User: The target is a DUF3576 domain-containing protein from Azospirillaceae, possibly just one domain of it: MTLSPWMRAGAVAAALLLTGCSSSMAWLGGDPPPDDNSVPAAASPSLVGRGEWRGTLSRAQSTTYLVARNASEWQSLWDLVGTREPGTLPDRLMALGVFSGSRNSSGAGVEIVNTRVEHRDGMRDLLVVEFREFDQAAHMPNGSLTSPYAIVLVDWTDAPVRFAKVP
The starting design is an 81-residue minibinder: MSEAQRRIFDRFREEIRRIAERNPERGRRLMRRLENNYEYFERVFREQPGPATGFLNVRTPEDDFEEFVENMREEIERLLR

Predicted starting complex, target first:
């Protein structure tokens, strides 16, 4: 297998160690981003170090956004990834998931870059989940199918949630 | 936003002008809220990232618009009585 720098940059190795599913085998190389998800985010405390997963393969055929607030929804989120859930959803946390859907590029990826509270005149505060899509294989012809996803854990809230793509 | 949605804003503007005849301060405050939300929804509907086919526990701009309309209608009705 020819490994390019972009393939190593996008892997989430922790999830790969736990899976027996063939859909995640493309990332067995184990060049993960740093496991340490304790990135300080003083302006965005909801992204502080609770758990992150990213991968290039999932069962999602089209763009899908999920907020999992309980164990059943957490299991449904991992069913969409196509691997066994990595553990139980911790108390007081919830999961945010972005699934790009099918792509014809081995370099296609998605990441959750921020959450912010949006205050609206006369309406409930909204949790806005900002995500970015990218393609690191822009110069390579390829027919490799991917279905990238990104999942983060945040503090539990019943606030309405909207997903927003950012440049 | 759709033309129907813009027409809802026009109707609210007219009703708020009637409120302002009796209470200019409340009328001004409501008009500011209406116009802030007009700008908000024009932006949000313009900036949608494209159609998605799967959702779990996610609010859409349309859901938010319906809530805004209901809240604004309730406030206007309260003040016109």
């Amino acid at each position: 297998m020819t490994l390019s720098p972009w393939m190593r940059a996008g892997a989430v190795a922790a999830a790969l160690l736990l899976t027996g599913c063939s859909s995640s085998m493309a990332w067995l190389g184990g060049d993960p981003p740093p496991d340490d998800n304790s990135v300080p985010a003083a302006a965005s405390p909801s992204l502080v170090g609770r758990g992150e997963w990213r991968g290039t393969l999932s069962r999602a055929q089209s763009t899908t956004y999920l907020v999992a607030r309980n164990a059943s929804e957490w299991q449904s989120l991992w069913d969409l990834v196509g691997t066994r859930e990595p553990g139980t959803l911790p108390d007081r946390l919830m999961a945010l998931g972005v699934f790009s859907g099918s792509r014809n590029s081995s370099g296609a990826g998605v990441e959750i870059v921020n959450t912010r509270v949006e205050h609206r005149d006369g309406m409930r505060d909204l949790l806005v989940v900002e995500f970015r899509e990218f393609d690191q294989a822009a110069h390579m012809p390829n027919g490799s199918l991917t279905s990238p996803y990104a999942i983060v854990l945040v503090d539990w809230t019943d606030a309405p949630v909207r997903f927003a793509k950012v440049p | 936003m759709s033309e129907a949605q813009r027409r809802i804003f026009d109707r609210f503007r007219e009703e708020i002008r009637r409120i302002a005849e009796r209470n200019p301060e409340r009328g001004r405050r409501l008009m500011r809220r209406l116009e802030n939300n007009y700008e908000y929804f024009e932006r949000v509907f313009r900036e949608q990232p494209g159609p998605a086919t799967g959702f779990l526990n996610v609010r859409t701009p349309e859901d938010d618009f319906e809530e805004f309309v209901e809240n604004m209608r309730e406030e206007i009705e309260r003040l016109l009585r």
Where do they meet?

Advisor: The binder's short strand, G54 to L56, pairs with the target backbone at T63, Y65 and V67. The following loop reaches target E73 and P160 to F163, while binder helices 2 and 3 face target E118 to M123. All structures and binding changes here come from computational prediction, with nothing measured in a lab.

User: What does F55L+D64E do?

Advisor: It is predicted to bind better and becomes the parent. In helix 3, D64 forms a salt bridge with target R120; the longer E64 reaches target R162 as well. L55 rests on target Y65 as F55 does, and binder Y40 loses its hydrogen bond to target E118. The added charge pairing plausibly helps, though neither replacement is tested alone.

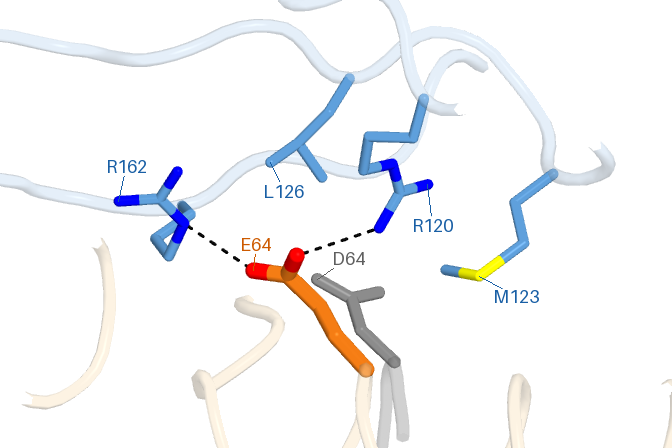
D64E with target R120, M123, L126 and R162, showing the old side chain in gray, the new one in orange and target residues in blue. Dashes in these pictures mark polar contacts in a single prediction; only those that persist from model to model count as bonds in the text.

User: How about N57I+F68R?

Advisor: Predicted affinity falls sharply, and the candidate has no reliable placement. The parent's loop residue N57 hydrogen-bonds to target E73 and the V67 backbone, which an isoleucine side chain cannot do. Arginine also puts a charge where F68, in helix 3, lies against target M123. Either could be responsible.

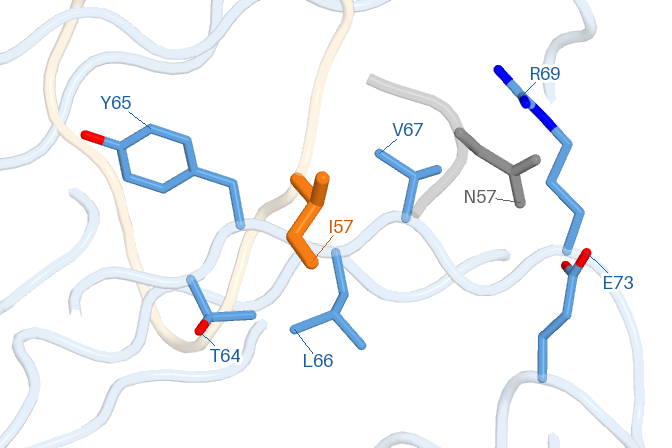
N57I, overlaid on the parent's pose, with target V67, R69 and E73.

User: And G54A+F68W?

Advisor: This candidate is predicted to bind worse. G54 makes backbone hydrogen bonds with target T63 and Y65; alanine touches T64 but gives up the T63 bond, suggesting that even a methyl group disturbs strand pairing. W68 keeps the contact with target M123.

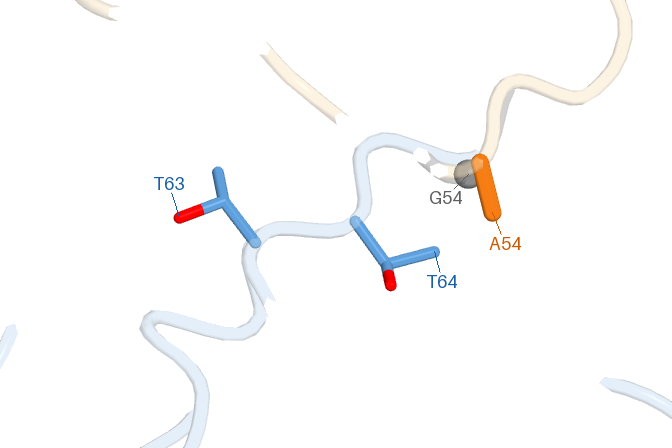
G54A beside target T63 and T64.

User: What happens with N37Y+F68L?

Advisor: Predicted binding is much weaker. In helix 2, Y37 retains the asparagine's hydrogen bond to the target D121 backbone and adds packing on D121 and M123, but L68 only grazes M123. Binder N36 loses its bond to D121, while Y40 and N71 gain bonds to target R120 and G122. The new contacts may not make up for the lost ones.

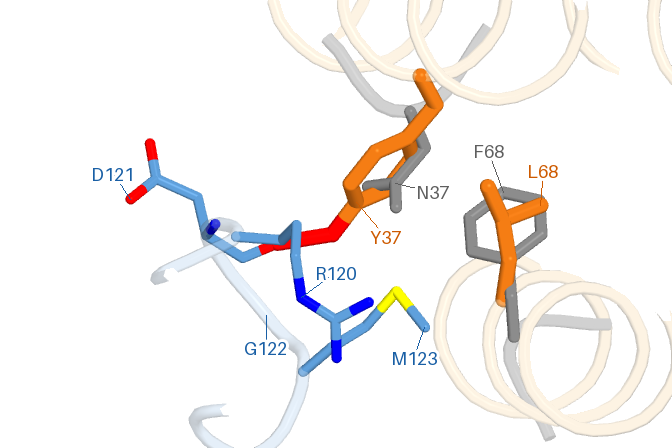
N37Y+F68L with target R120, D121, G122 and M123.

User: What about N37K+G54Q?

Advisor: Predicted affinity decreases steeply. Like alanine, Q54 meets target T64 and loses the T63 backbone bond. K37 still bonds to the target D121 backbone, and binder Y40 regains target E118, but binder R33 and N36 let go of D121, and F68 leaves M123. Both the strand and the helices seem disturbed.

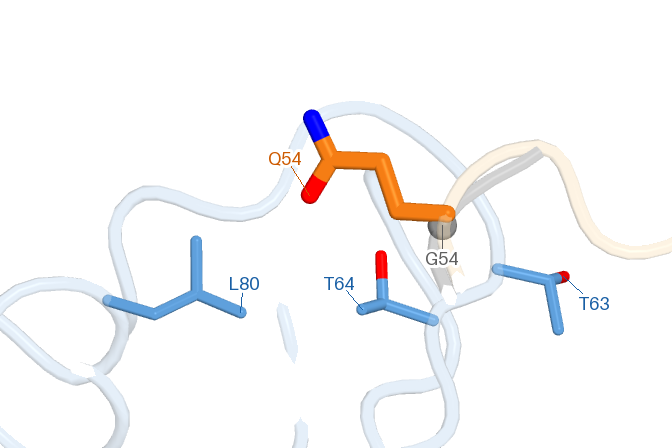
G54Q with target T63, T64 and L80.

User: How does P49I+E64K fare?

Advisor: It is predicted to bind far worse, with no dependable pose. Loop residue P49 only brushes target Y65, F163 and K165, whereas E64 pairs with target R120 and R162. Repulsion between lysine and those arginines is a likely cause, though losing proline's rigidity could contribute.

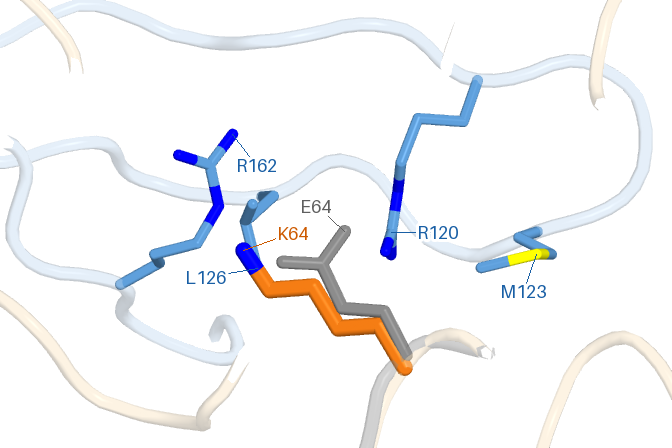
E64K, overlaid on the parent's pose, with target R120, M123, L126 and R162.

User: And A52K+L55M?

Advisor: Predicted affinity falls. Just before the binder strand, A52 sits against target T63 and Y65, but the long, charged K52 finds no lasting contact. M55 preserves leucine's packing on Y65, so the lysine is the likelier culprit.

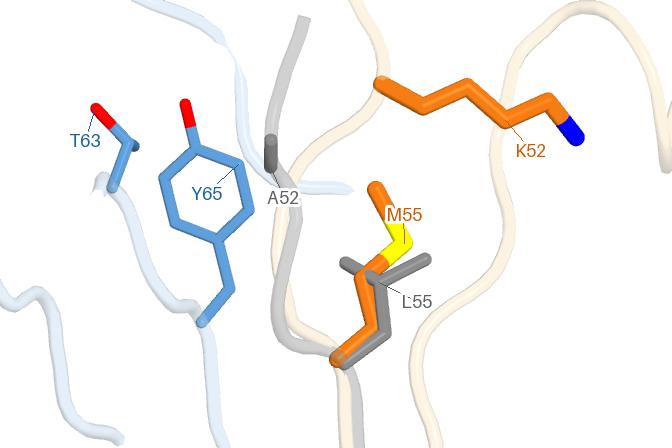
A52K+L55M beside target T63 and Y65.

User: What does N36R+N71Q give?

Advisor: Predicted binding is weaker. In helix 2, R36 turns a hydrogen bond with target D121 into a salt bridge. In helix 3, Q71 skims target G122 and M123 just as N71 does. These contacts do not explain the decline.

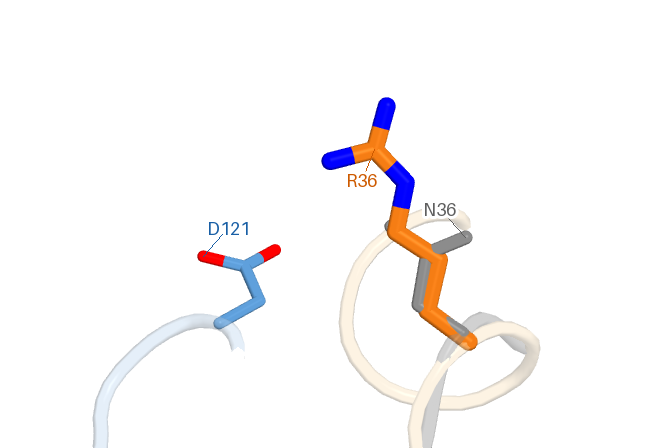
N36R beside target D121.

User: What about R33I+Q48L?

Advisor: Predicted affinity drops a long way, and the binder's position becomes uncertain. The parent's R33, in helix 2, lies against target D121 and G122, while loop residue Q48 has no consistent partner. Isoleucine may suit that acidic turn poorly, but its effect cannot be separated from the leucine's.

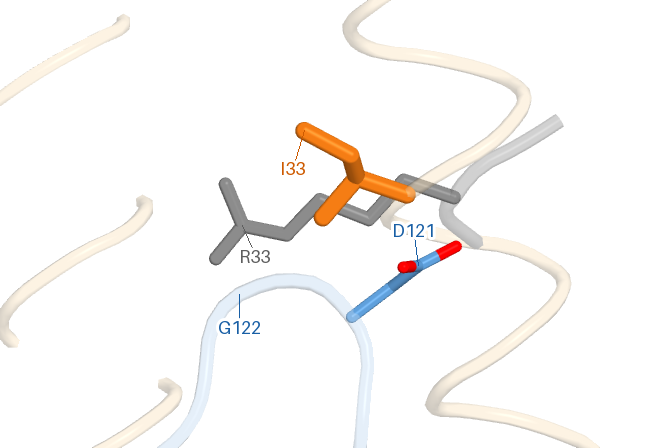
R33I with target D121 and G122.

User: How does R59V+F68M do?

Advisor: Predicted affinity increases, making this the new parent. Loop residue V59 keeps the backbone bond to target V161 and the contact with P160, and its packing shifts from V161 to R162. Removing a positive charge near that arginine may help. M68 stays on target M123, which binder F41 now touches too, and binder Y40 and N71 gain hydrogen bonds to target R120 and the G122 backbone. Either replacement could drive the gain.

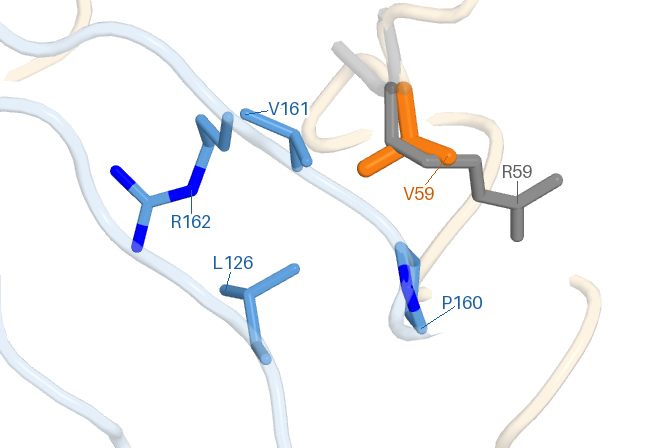
R59V with target L126, P160, V161 and R162.

User: And N57E+E67M?

Advisor: The candidate is predicted to bind much worse and has no trustworthy pose. Glutamate puts a negative charge where N57 hydrogen-bonds to target E73 and the V67 backbone. In helix 3, the parent's E67 touches target M123 and forms a salt bridge with R124, which methionine cannot make. Both replacements plausibly cost polar interactions.

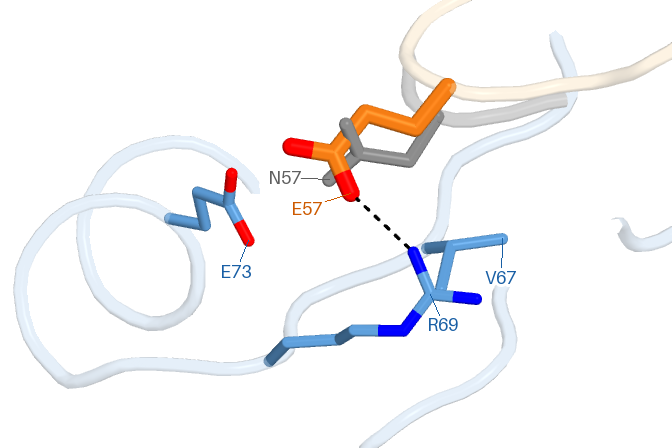
N57E with target V67, R69 and E73.

User: What happens with V44P+V58I?

Advisor: Predicted binding is far weaker. V44 leans on target R162; proline loses that contact and may distort helix 2. Loop residue V58 nestles among target Y65, L66 and F163, but the larger isoleucine loses L66. Binder G54's backbone bond to target T63 also disappears. Binder R43 moves away from the like charge of target R116, evidently without compensating.

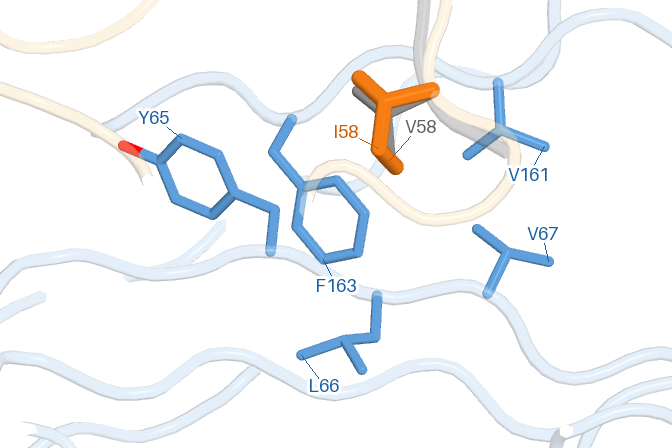
V58I among target Y65, L66, V67, V161 and F163.

User: What about A52L+E64R?

Advisor: Predicted affinity falls heavily, leaving no credible pose. E64 pairs with target R120 and R162 and touches L126, so arginine, like lysine earlier, probably meets repulsion there. Leucine may also crowd A52's spot against target T63 and Y65.

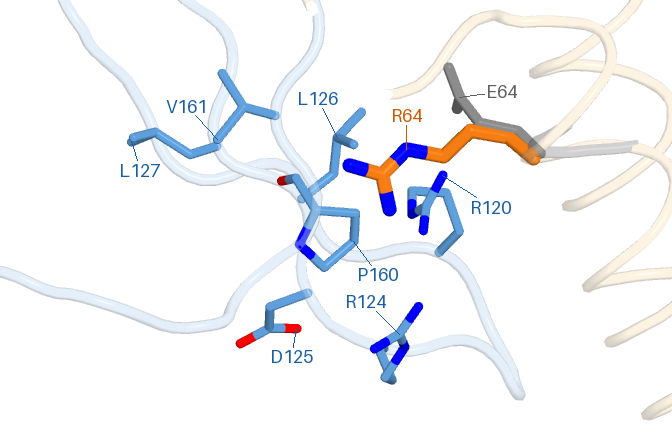
E64R, overlaid on the parent's pose, with nearby target residues including R120, L126 and V161.

User: How does R33Q+F41W fare?

Advisor: It is predicted to bind worse. Q33 loses arginine's contact with target D121 and G122, and W41 loses phenylalanine's contact with target M123. Binder N36 and N37 both release D121, while Y40 switches its hydrogen bond from target R120 to E118. Helix 2 appears to lose its hold on the target loop.

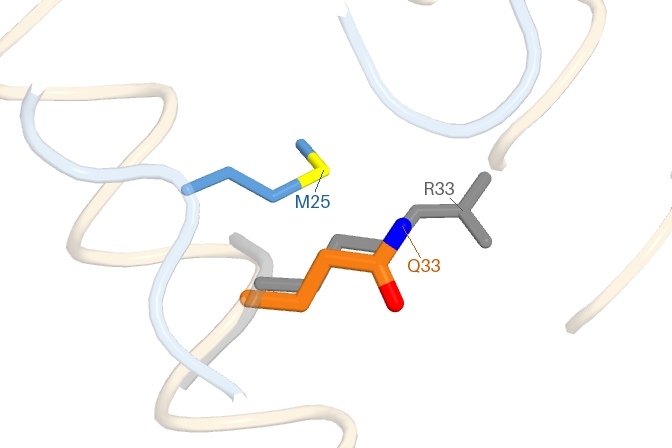
R33Q, with the parent overlaid on the new pose and target M25 drawn.

User: And L55M+N71L?

Advisor: Predicted affinity rises, and this candidate takes over as parent. L71 trades asparagine's hydrogen bond to the target G122 backbone for hydrophobic packing on M123. M55 only lightly touches target T64 and Y65. Binder N36 adds packing on target D121, and Y40 loses its bond to R120. L55M also appears in an earlier candidate with weaker predicted binding, so L71 is the more plausible contributor, though that is unproven.

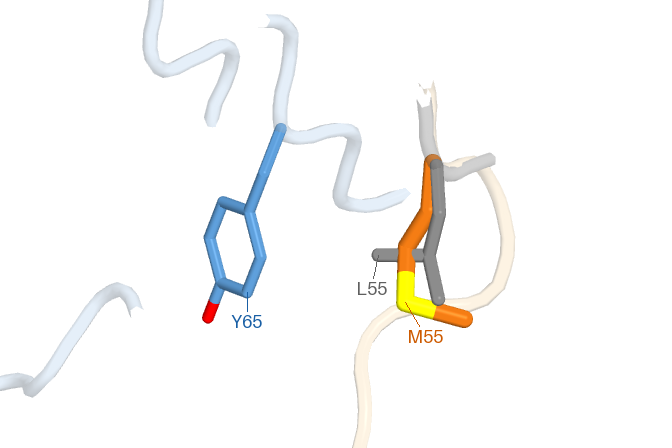
L55M beside target Y65.

User: What does V58Y+E66Y do?

Advisor: Predicted affinity decreases. Like isoleucine, Y58 keeps target Y65 and F163 but loses L66, and binder G54 again loses its bond to target T63. That repetition suggests larger side chains fit poorly here. Binder position 66, in helix 3, makes no stable contact as either residue, while binder P49 gains packing on target K165.

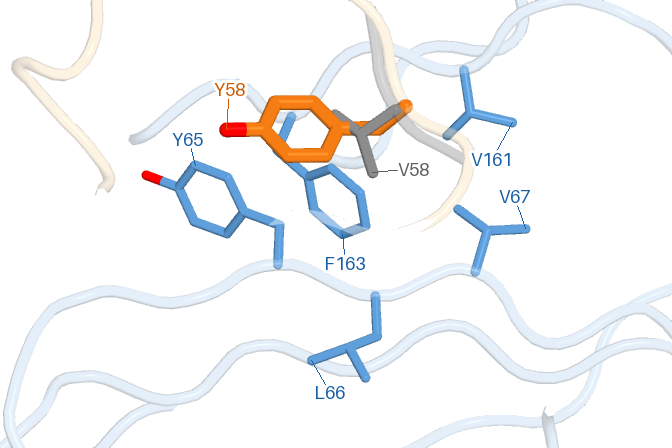
V58Y among target Y65, L66, V67, V161 and F163.

User: Which design comes out best overall?

Advisor: The one carrying F55M+R59V+D64E+F68M+N71L relative to the start. It is predicted to bind far better than the starting design, with a confidently modelled interface.
Its sequence is: MSEAQRRIFDRFREEIRRIAERNPERGRRLMRRLENNYEYFERVFREQPGPATGMLNVVTPEDEFEEMVELMREEIERLLR

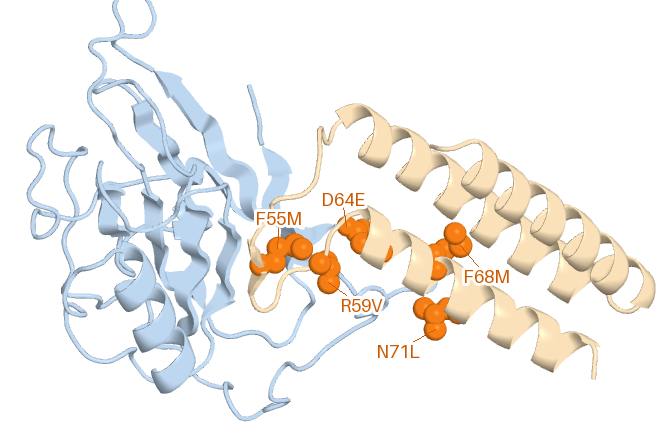
The final complex, with the target in pale blue, the binder in pale orange and side chains that differ from the start as orange spheres.

User: So what does this target want from a binder?

Advisor: Since replacements come in pairs, single-position preferences are inferences. The predictions favor intact backbone pairing with target T63, Y65 and V67 through binder G54 and L56, flanked by a small A52 and by N57, which hydrogen-bonds to target E73. Valine suits position 58, against target Y65, L66 and F163, and position 59, beside target P160 and R162. Position 55 accommodates different hydrophobic side chains.

On the helices, they favor glutamate at 64 between target R120 and R162, V44 against R162, and hydrophobic M68 and L71 on target M123. Binder R33, N36 and N37 hold the target turn around D121, with Y40 against E118 and R120.

They disfavor positive charge at 64, any side chain tried at 54, extra bulk at 52 or 58, isoleucine or glutamate at 57, and proline at 44. Hydrophobicity alone is no guarantee at 68, where leucine scarcely reaches target M123, and a new salt bridge, as at 36, need not raise predicted affinity.